# One mutation at a time: a 74-residue minibinder on an archaeal phosphoesterase

The target is a phosphoesterase from Thermoproteota archaeon.

Target sequence: MRIMIGVISDTHDDLEAIRSALEVFSREEVESIIHLGDLISPFSLRELAKWQGRVDLLWGNNEGEALVAKLGVELGLKVHTSPTELTISNREILAFHGFGSASLTEKVARMIADSGEYDLVLFGHTHSPIVERRKSLLVNPGEACGKLTKRRTIALVDLDRMEAEIVEL

Starting binder: MSRRERRELRRELAKRYLRVYLRLLRMVIRQGAYELMDYIAEEYERYSKDLSREIFEEFKRRYRELEREVERRR

Predicted starting complex, target first:
Amino acid sequence: MRIMIGVISDTHDDLEAIRSALEVFSREEVESIIHLGDLISPFSLRELAKWQGRVDLLWGNNEGEALVAKLGVELGLKVHTSPTELTISNREILAFHGFGSASLTEKVARMIADSGEYDLVLFGHTHSPIVERRKSLLVNPGEACGKLTKRRTIALVDLDRMEAEIVEL
Amino acid sequence: MSRRERRELRRELAKRYLRVYLRLLRMVIRQGAYELMDYIAEEYERYSKDLSREIFEEFKRRYRELEREVERRR
């Protein structure tokens, strides 16, 4: 039996992107979802919360965003600051949104994946989808909204095989 | 939630950040990617400095120890 997770990032209040992603995740029988950040408003939180399983959400650290984060918890999401360590199906996962510029974010992501300390490394922020097999599996789902790259993407990760696929919405 | 409870939650969050960021910095050192050290420390400071003064002072102390380790490796 496969354990699949859905990975989505950079939705930027595109509610249609969230709805489309949830339909794909449902069709692919995804067990749980990780949203890597830049979700933005309560409307997006409510759309994401329609998922009937586990959802992990990376959120901002300042007090201005605390109210939106509290709403996420009230809606049943597991809300984390970035970076965060997760364990799903006995797989050790490091998830983060970004570290400054896109190029520095990618350097940090690859450094972490090359350490071999995690099974899976997930990051967003750059809006560019990535799947790289390093000591860890390294995945960026790209941007679900497609505003910067013209590609609306999410990722599916098979935690049993440690394989990932980028899916266009 | 009381002011005391809020302070304790911020302290616990700051401890989680400290643990993860120190682990990242050790990865940097083991891989010889020393140019990333200052950048990672700046990111920690941006988000964690105001969570707990105590924990931030601990980060600075531990970071200085890591800098000395890097100097010994060069």
């Amino acid at each position: 039996m496969r354990i699949m997770i859905g990975v989505i990032s950079d939705t930027h209040d595109d509610l249609e992107a969230i709805r489309s992603a949830l339909e794909v995740f449902s069709r692919e029988e995804v067990e749980s979802i990780i949203h890597l950040g830049d979700l933005i408003s309560p409307f997006s939180l409510r759309e994401l919360a329609k998922w009937q399983g586990r959802v992990d959400l990376l959120w901002g650290n300042n007090e201005g965003e605390a109210l939106v984060a509290k709403l996420g918890v009230e809606l049943g999401l597991k809300v984390h600051t970035s970076p965060t360590e997760l364990t799903i199906s006995n797989r050790e996962i490091l998830a983060f949104h970004g570290f400054g510029s896109a190029s520095l974010t990618e350097k940090v992501a690859r450094m972490i994946a090359d350490s071999g300390e995690y099974d899976l490394v997930l990051f967003g922020h750059t809006h560019s989808p990535i799947v790289e097999r390093r000591k860890s599996l390294l995945v960026n789902p790209g941007e679900a909204c497609g505003k910067l790259t013209k590609r609306r993407t999410i990722a599916l990760v098979d935690l049993d095989r440690m394989e990932a696929e980028i899916v266009e919405l | 939630m009381s002011r005391r409870e809020r302070r304790e939650l911020r302290r616990e969050l700051a401890k989680r950040y400290l643990r993860v960021y120190l682990r990242l910095l050790r990865m940097v050192i083991r891989q010889g990617a020393y140019e990333l050290m200052d950048y990672i420390a700046e990111e920690y400071e941006r988000y964690s400095k105001d969570l707990s003064r105590e924990i931030f002072e601990e980060f600075k102390r531990r970071y200085r120890e890591l800098e000395r380790e890097v100097e010994r490796r060069r």

Every structure, contact and change in binding described here was computed, not measured in a laboratory, so whether any of these designs really binds is unknown.

## S48F

The first candidate changes one residue on the binder's helix 2. S48 is small and polar, and in the starting design it has no steady contact with the target. The mutation puts a large aromatic ring there.

The S48F variant is predicted to engage the target far less strongly than the incumbent, so the starting design stays in place. F48 does find a neighbor, resting against the target's N61. Meanwhile helix 1 loses contacts: R23 with the target's Y118, M27 with S115, and the Q31 hydrogen bond to the backbone of M111. A likely reason is that a bulky, greasy ring gains little beside a polar asparagine while disturbing better contacts elsewhere.

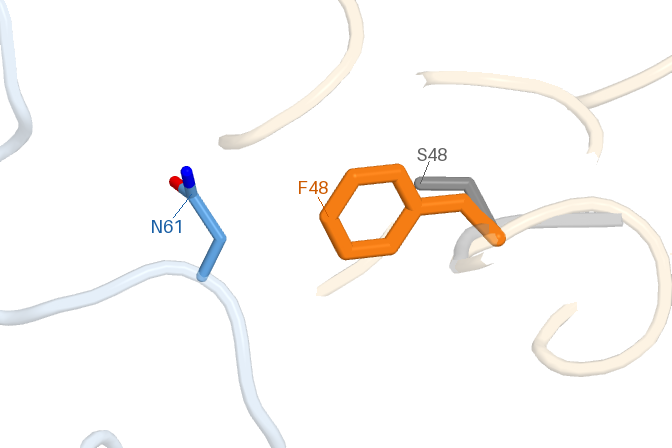
S48F with the old binder laid onto the new pose, near target residue N61; the old side chain is gray, the new one orange and the target's residues blue. Dashes in these pictures mark polar contacts in a single prediction; the text goes by what most predictions agree on, which may be fewer bonds.

## L24F

L24 sits on the binder's helix 1, where its branched side chain lies against the target's I112. The mutation keeps the position hydrophobic but swaps leucine for a flat, larger ring.

Flag on L24F: a possible large loss of affinity, by prediction. The incumbent is unchanged. The model cannot place F24 reliably, so there are no new contacts to read. Perhaps the space beside I112 suits leucine's size and shape better than a ring.

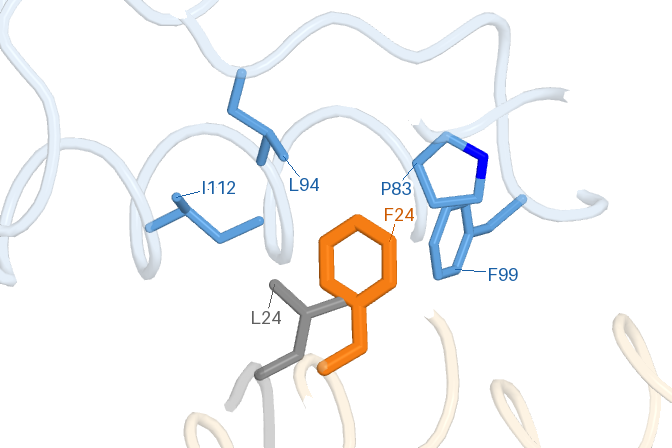
L24F, with target residues P83, L94, F99 and I112.

## Y39W

On helix 2, the binder's Y39 lies against the target's L104. Tryptophan is also aromatic, but larger, and it lacks tyrosine's hydroxyl.

With Y39W in place, predicted binding is weaker than for the incumbent, which is kept. W39 still rests on L104, so the listed contacts do not explain the drop. The extra bulk may simply fit less well.

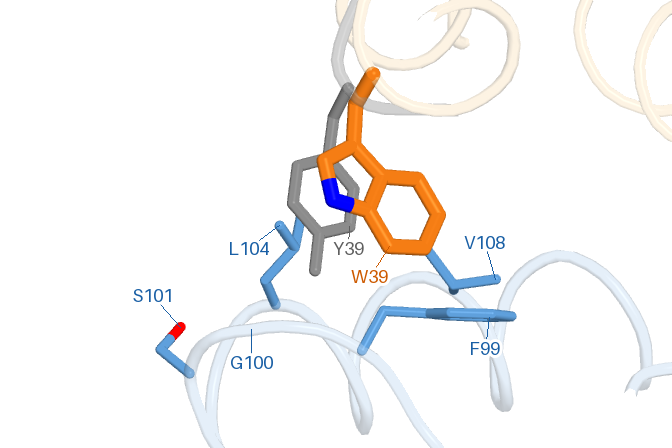
Y39W, with target residues F99, G100, S101, L104 and V108.

## L36V

L36, also on helix 2, covers the target's M111. Valine is hydrophobic too, but shorter.

Versus the incumbent, L36V is predicted to bind far worse, and it is not carried forward. V36 no longer reaches M111 and makes only faint contact with the target's L104 and V108. The likely reason is size: the shorter side chain fills less of the hydrophobic surface around M111.

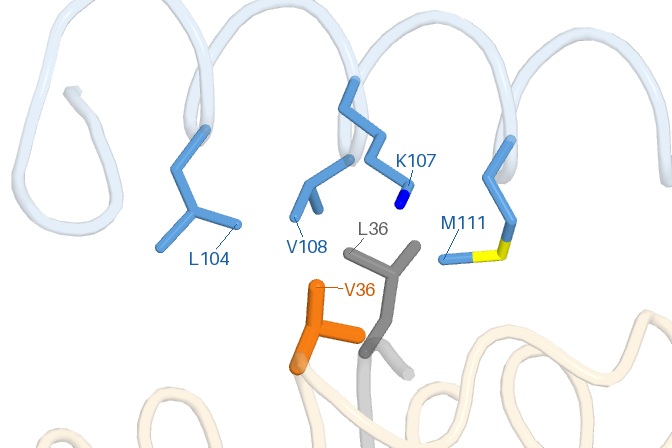
L36V, with target residues L104, K107, V108 and M111.

## I40L

The binder's I40, one helical turn further along helix 2, only grazes the target's M111. Leucine has the same number of carbons, branched differently.

Here I40L keeps predicted binding about steady, and the incumbent stays. L40 now leans on the target's F99 instead. Since the two side chains are equally greasy and equal in size, one light contact has probably been traded for another.

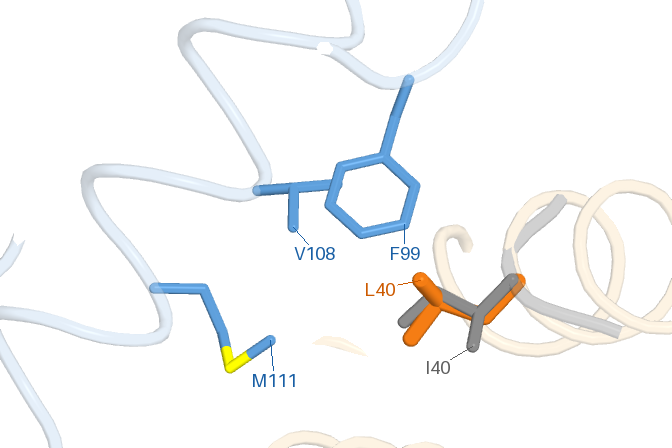
I40L, with target residues F99, V108 and M111.

## Y47L

Y47 is on helix 2, with its side chain against the target's N61. Leucine removes both the aromatic ring and the hydroxyl.

The verdict on Y47L is reduced binding, again as a prediction, and the incumbent holds. L47 still touches N61, so the contact survives in name. Its quality may not: an asparagine is polar, and leucine offers it nothing polar in return.

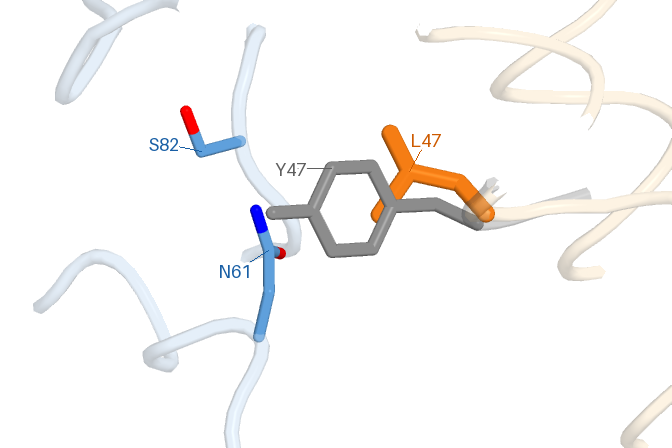
Y47L, with target residues N61 and S82.

## L13I, V20Y and E43D

This candidate carries three mutations. On helix 1, L13 lightly touches the target's T81 and V20 rests on P83. On helix 2, E43 lies against F99. L13I reshapes a greasy side chain, V20Y puts a large ring in place of a small one, and E43D shortens an acid while keeping its charge.

The triple variant is predicted to engage the target far less strongly than the incumbent, so none of the three is kept. None of the new side chains has a trustworthy placement. The big jump in size at V20Y is a plausible contributor, but nothing here separates it from the other two.

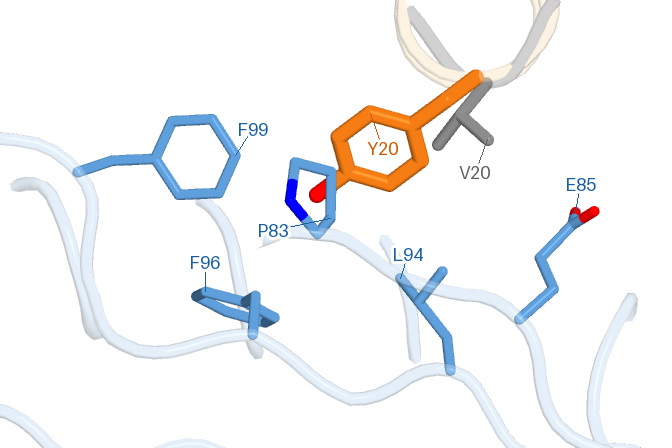
V20Y, with the variant laid onto the earlier design's pose, near target residues P83, E85, L94, F96 and F99.

## R10K

R10, near the start of helix 1, makes a slight contact with the target's E63. Lysine keeps the positive charge on a different end group.

Flag on R10K: a possible no-op for affinity, as modelled. The incumbent stays. K10 has no lasting contact with the target, so the brush with E63 was probably contributing little.

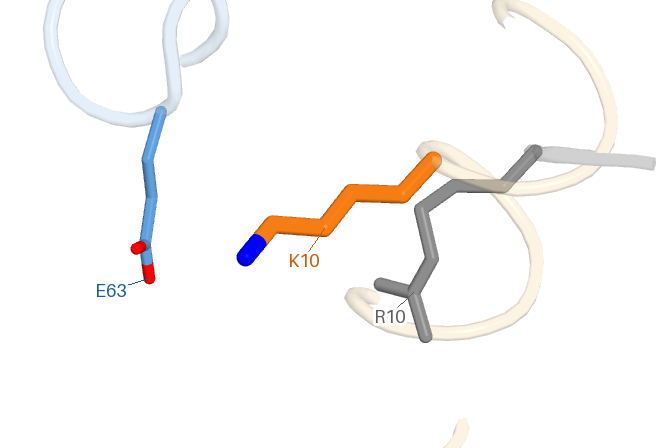
R10K, with target residue E63.

## Y17A, V20I and R23Y

All three mutations are on helix 1. Y17 hydrogen-bonds to the target's N61 and leans on T81; V20 rests on P83; R23 forms salt bridges with E85 and E117 and lies against Y118. The candidate cuts Y17 back to alanine, lengthens V20 slightly, and replaces the charged R23 with a neutral tyrosine.

With this trio in place, predicted binding is far weaker than for the incumbent, which remains. The model gives no dependable position for any of the three new side chains. Losing a positive charge that faces two acids is a reasonable suspect, though the blame cannot be divided from this result alone.

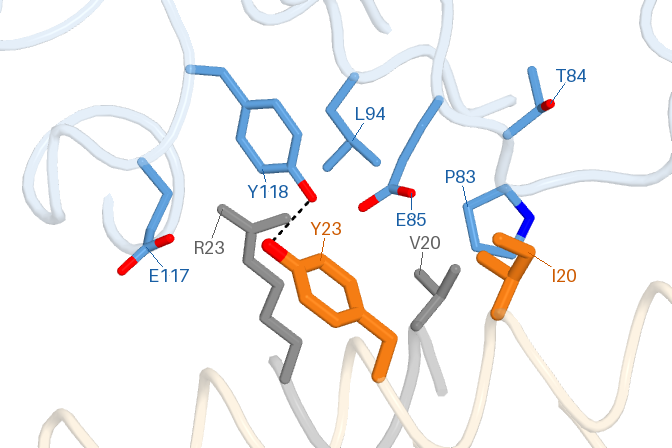
R23Y and V20I, with target residues P83, T84, E85, L94, E117 and Y118.

## V20I

Now V20I is tried alone. The binder's V20 lies against the target's P83, and isoleucine adds a single carbon to it.

Versus the incumbent, V20I is predicted to bind better. It is carried forward and becomes the new incumbent. I20 keeps P83 and also reaches E85. The modest extra hydrophobic surface probably helps. The earlier trio's loss therefore more likely came from its other changes, or from the combination.

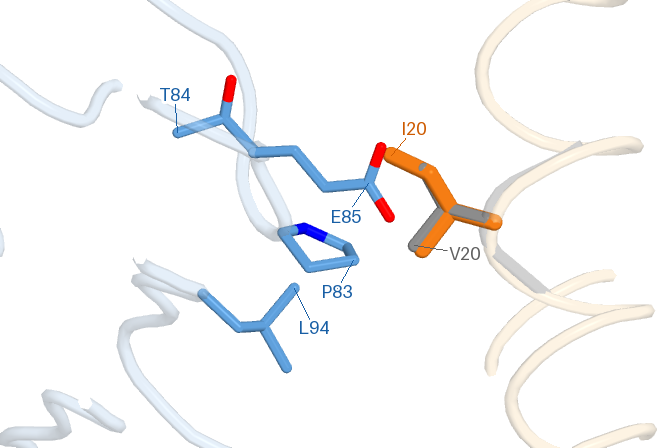
V20I, with target residues P83, T84, E85 and L94.

## V28L, R30E and L36V

Starting from the V20I design, this candidate changes three residues. V28 on helix 1 and L36 on helix 2 both cover the target's M111, while R30 on helix 1 forms a salt bridge with E117. V28L adds bulk, R30E reverses a charge, and L36V shortens a side chain.

Here the trio is predicted to lower binding by a large margin, and the incumbent stands. L28 keeps M111, but E30 has no steady partner, and V36 shifts to L104 and K107. M27 also loses M111. Some contacts appear: A33 with M111, E35 in a salt bridge with K107, and Y39 with F99. They do not make up the difference. An acid at 30 would be expected to repel E117, and L36V was costly alone, but their shares remain unknown.

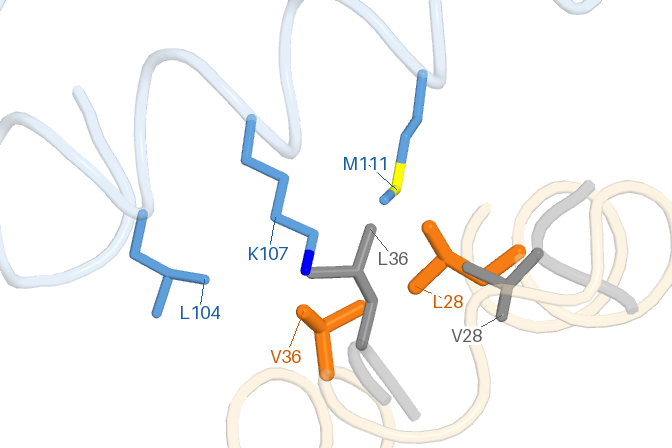
L36V and V28L, with target residues L104, K107 and M111.

## Y17L, R23M and I40T

In the incumbent, the binder's Y17 hydrogen-bonds to the target's T81 and rests on T81 and P83. R23 has its salt bridges with E85 and E117, plus a hydrogen bond to Y118 and contact with its side chain. I40 just grazes M111. The candidate makes the first two hydrophobic and uncharged, and makes the third smaller and more polar.

The verdict on this set is strongly reduced binding, as computed, and the incumbent is retained. L17 keeps only P83; M23 still touches E117 and Y118, but without salt bridges; T40 holds nothing steadily. M27 loses Y118 and L36 loses M111. Y39 gains F99 and a hydrogen bond to the backbone of G100, and E35 pairs with K107. The lost charge at R23 is a likely factor, since methionine cannot pair with an acid, but the three changes arrive together.

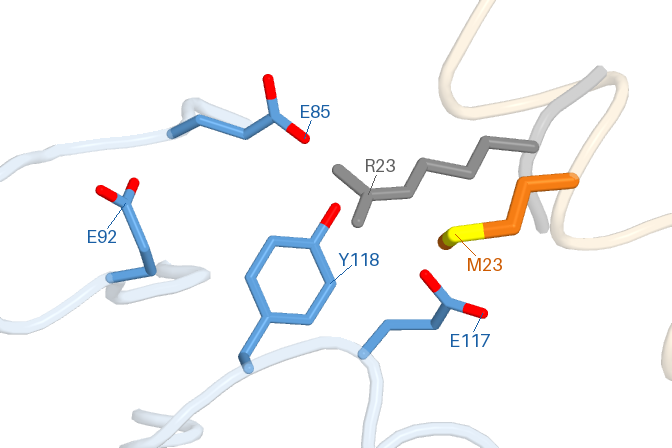
R23M, with target residues E85, E92, E117 and Y118.

## L24Y, Q31N and Y47H

L24 on helix 1 lies against the target's I112. Q31, on the same helix, hydrogen-bonds to the backbone of M111 and touches M111 and D114. Y47 on helix 2 meets N61. The candidate gives L24 a polar ring, shortens Q31 by one carbon, and trades Y47 for a smaller ring.

This variant is predicted to engage the target far less strongly than the incumbent, which stays. None of the new side chains can be placed with confidence. L24Y again sets a ring where leucine met I112, as L24F did, so it may well contribute; the other two cannot be judged separately.

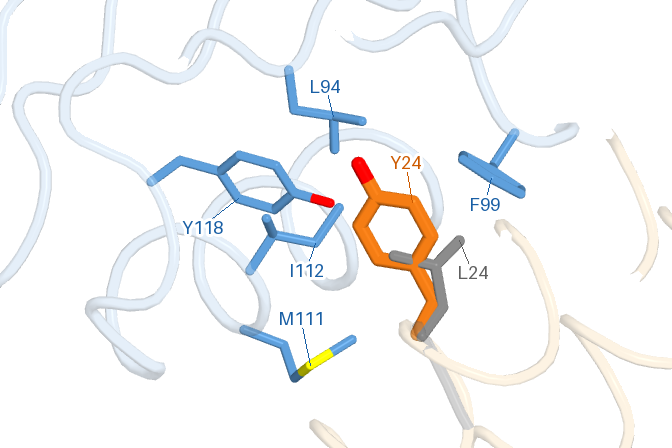
L24Y, with the variant laid onto the earlier design's pose, near target residues L94, F99, M111, I112 and Y118.

## L13P

The binder's L13, on helix 1, now rests against the target's T81. Proline is smaller and usually disfavored inside a helix.

Flag on L13P: a possible no-op for affinity, in the model's estimate. The incumbent is kept. P13 makes no steady contact, and Y17 loses its hydrogen bond to T81. That both can go without a predicted cost suggests that these contacts with T81 matter little.

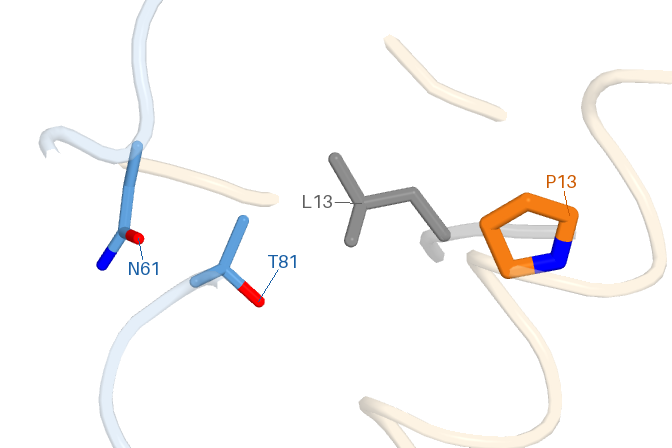
L13P, with target residues N61 and T81.

## Y17V, E43H and E67K

Three mutations on three helices. On helix 1, Y17 bonds to T81 and rests on T81 and P83. On helix 2, E43 lies against F99. On helix 3, E67 touches nothing steadily. The candidate shrinks the first to valine, replaces the acid at 43 with a histidine ring, and reverses the charge at 67.

With these mutations in place, predicted binding is stronger than for the incumbent, so all three are carried forward. V17 only skims T81, and K67 remains without a contact. H43 keeps F99 and adds a hydrogen bond to the backbone of G98, while I20 gains T84. A ring that can both stack against F99 and hydrogen-bond is an appealing explanation, but the three mutations were not separated.

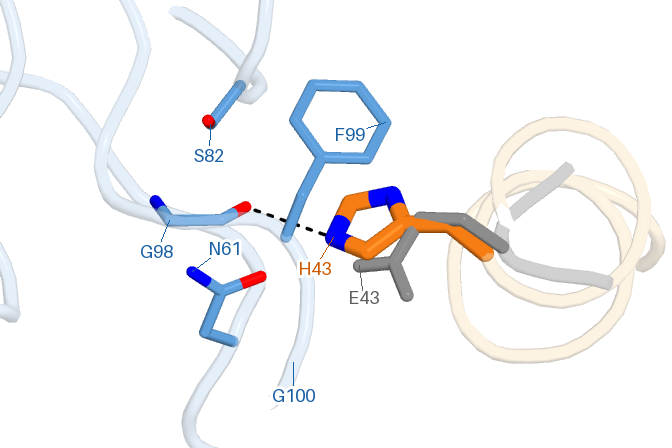
E43H, with target residues N61, S82, G98, F99 and G100.

## The final design

The last candidate is the overall best. It carries V20I, Y17V, E43H and E67K, and is predicted to bind far better than the starting design.

Final binder: MSRRERRELRRELAKRVLRIYLRLLRMVIRQGAYELMDYIAEHYERYSKDLSREIFEEFKRRYRELKREVERRR

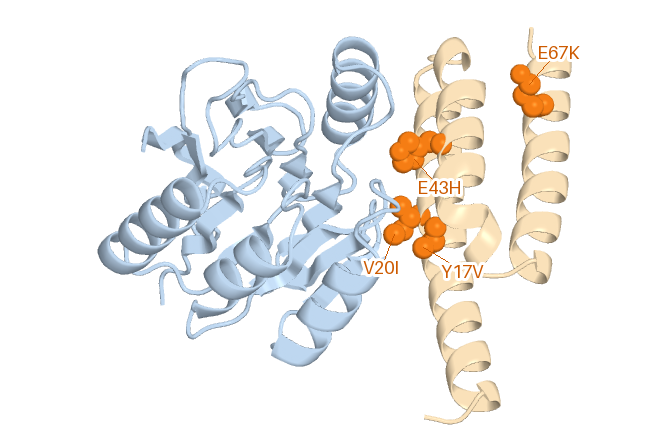
The whole final complex, target pale blue and binder pale orange, with the side chains that differ from the start as orange spheres.

## What this target wants from a binder

The predictions favor a hydrophobic core with positive charge beside it. On the binder's helix 1, position 24 wants leucine against the target's I112 and F99; the aromatic replacements went with large predicted losses, one of them on its own. Position 20 favors isoleucine over valine, along P83, T84 and E85. On helix 2, position 36 wants leucine's full length over M111, and position 39 prefers tyrosine to tryptophan beside L104. M27 and Y21 also touch much of this surface, but were never varied.

The target's E85 and E117 call for a positive side chain. R23 meets both, and R19 also reaches E85 in the final model. Both neutral replacements at 23 came in sharply weaker sets, though never alone. An acid facing E117 is best avoided.

Polar partners matter at the edges. Tyrosine at 47 is favored over leucine near N61, and Q31 holds the backbone of M111, though it was changed only in company. Histidine at 43 looks promising near F99 and G98, with the same caution. Position 48 is better left small than filled with phenylalanine. Positions 10 and 13 tolerated the single changes tried, as did 40 with leucine, so they offer little leverage in these predictions.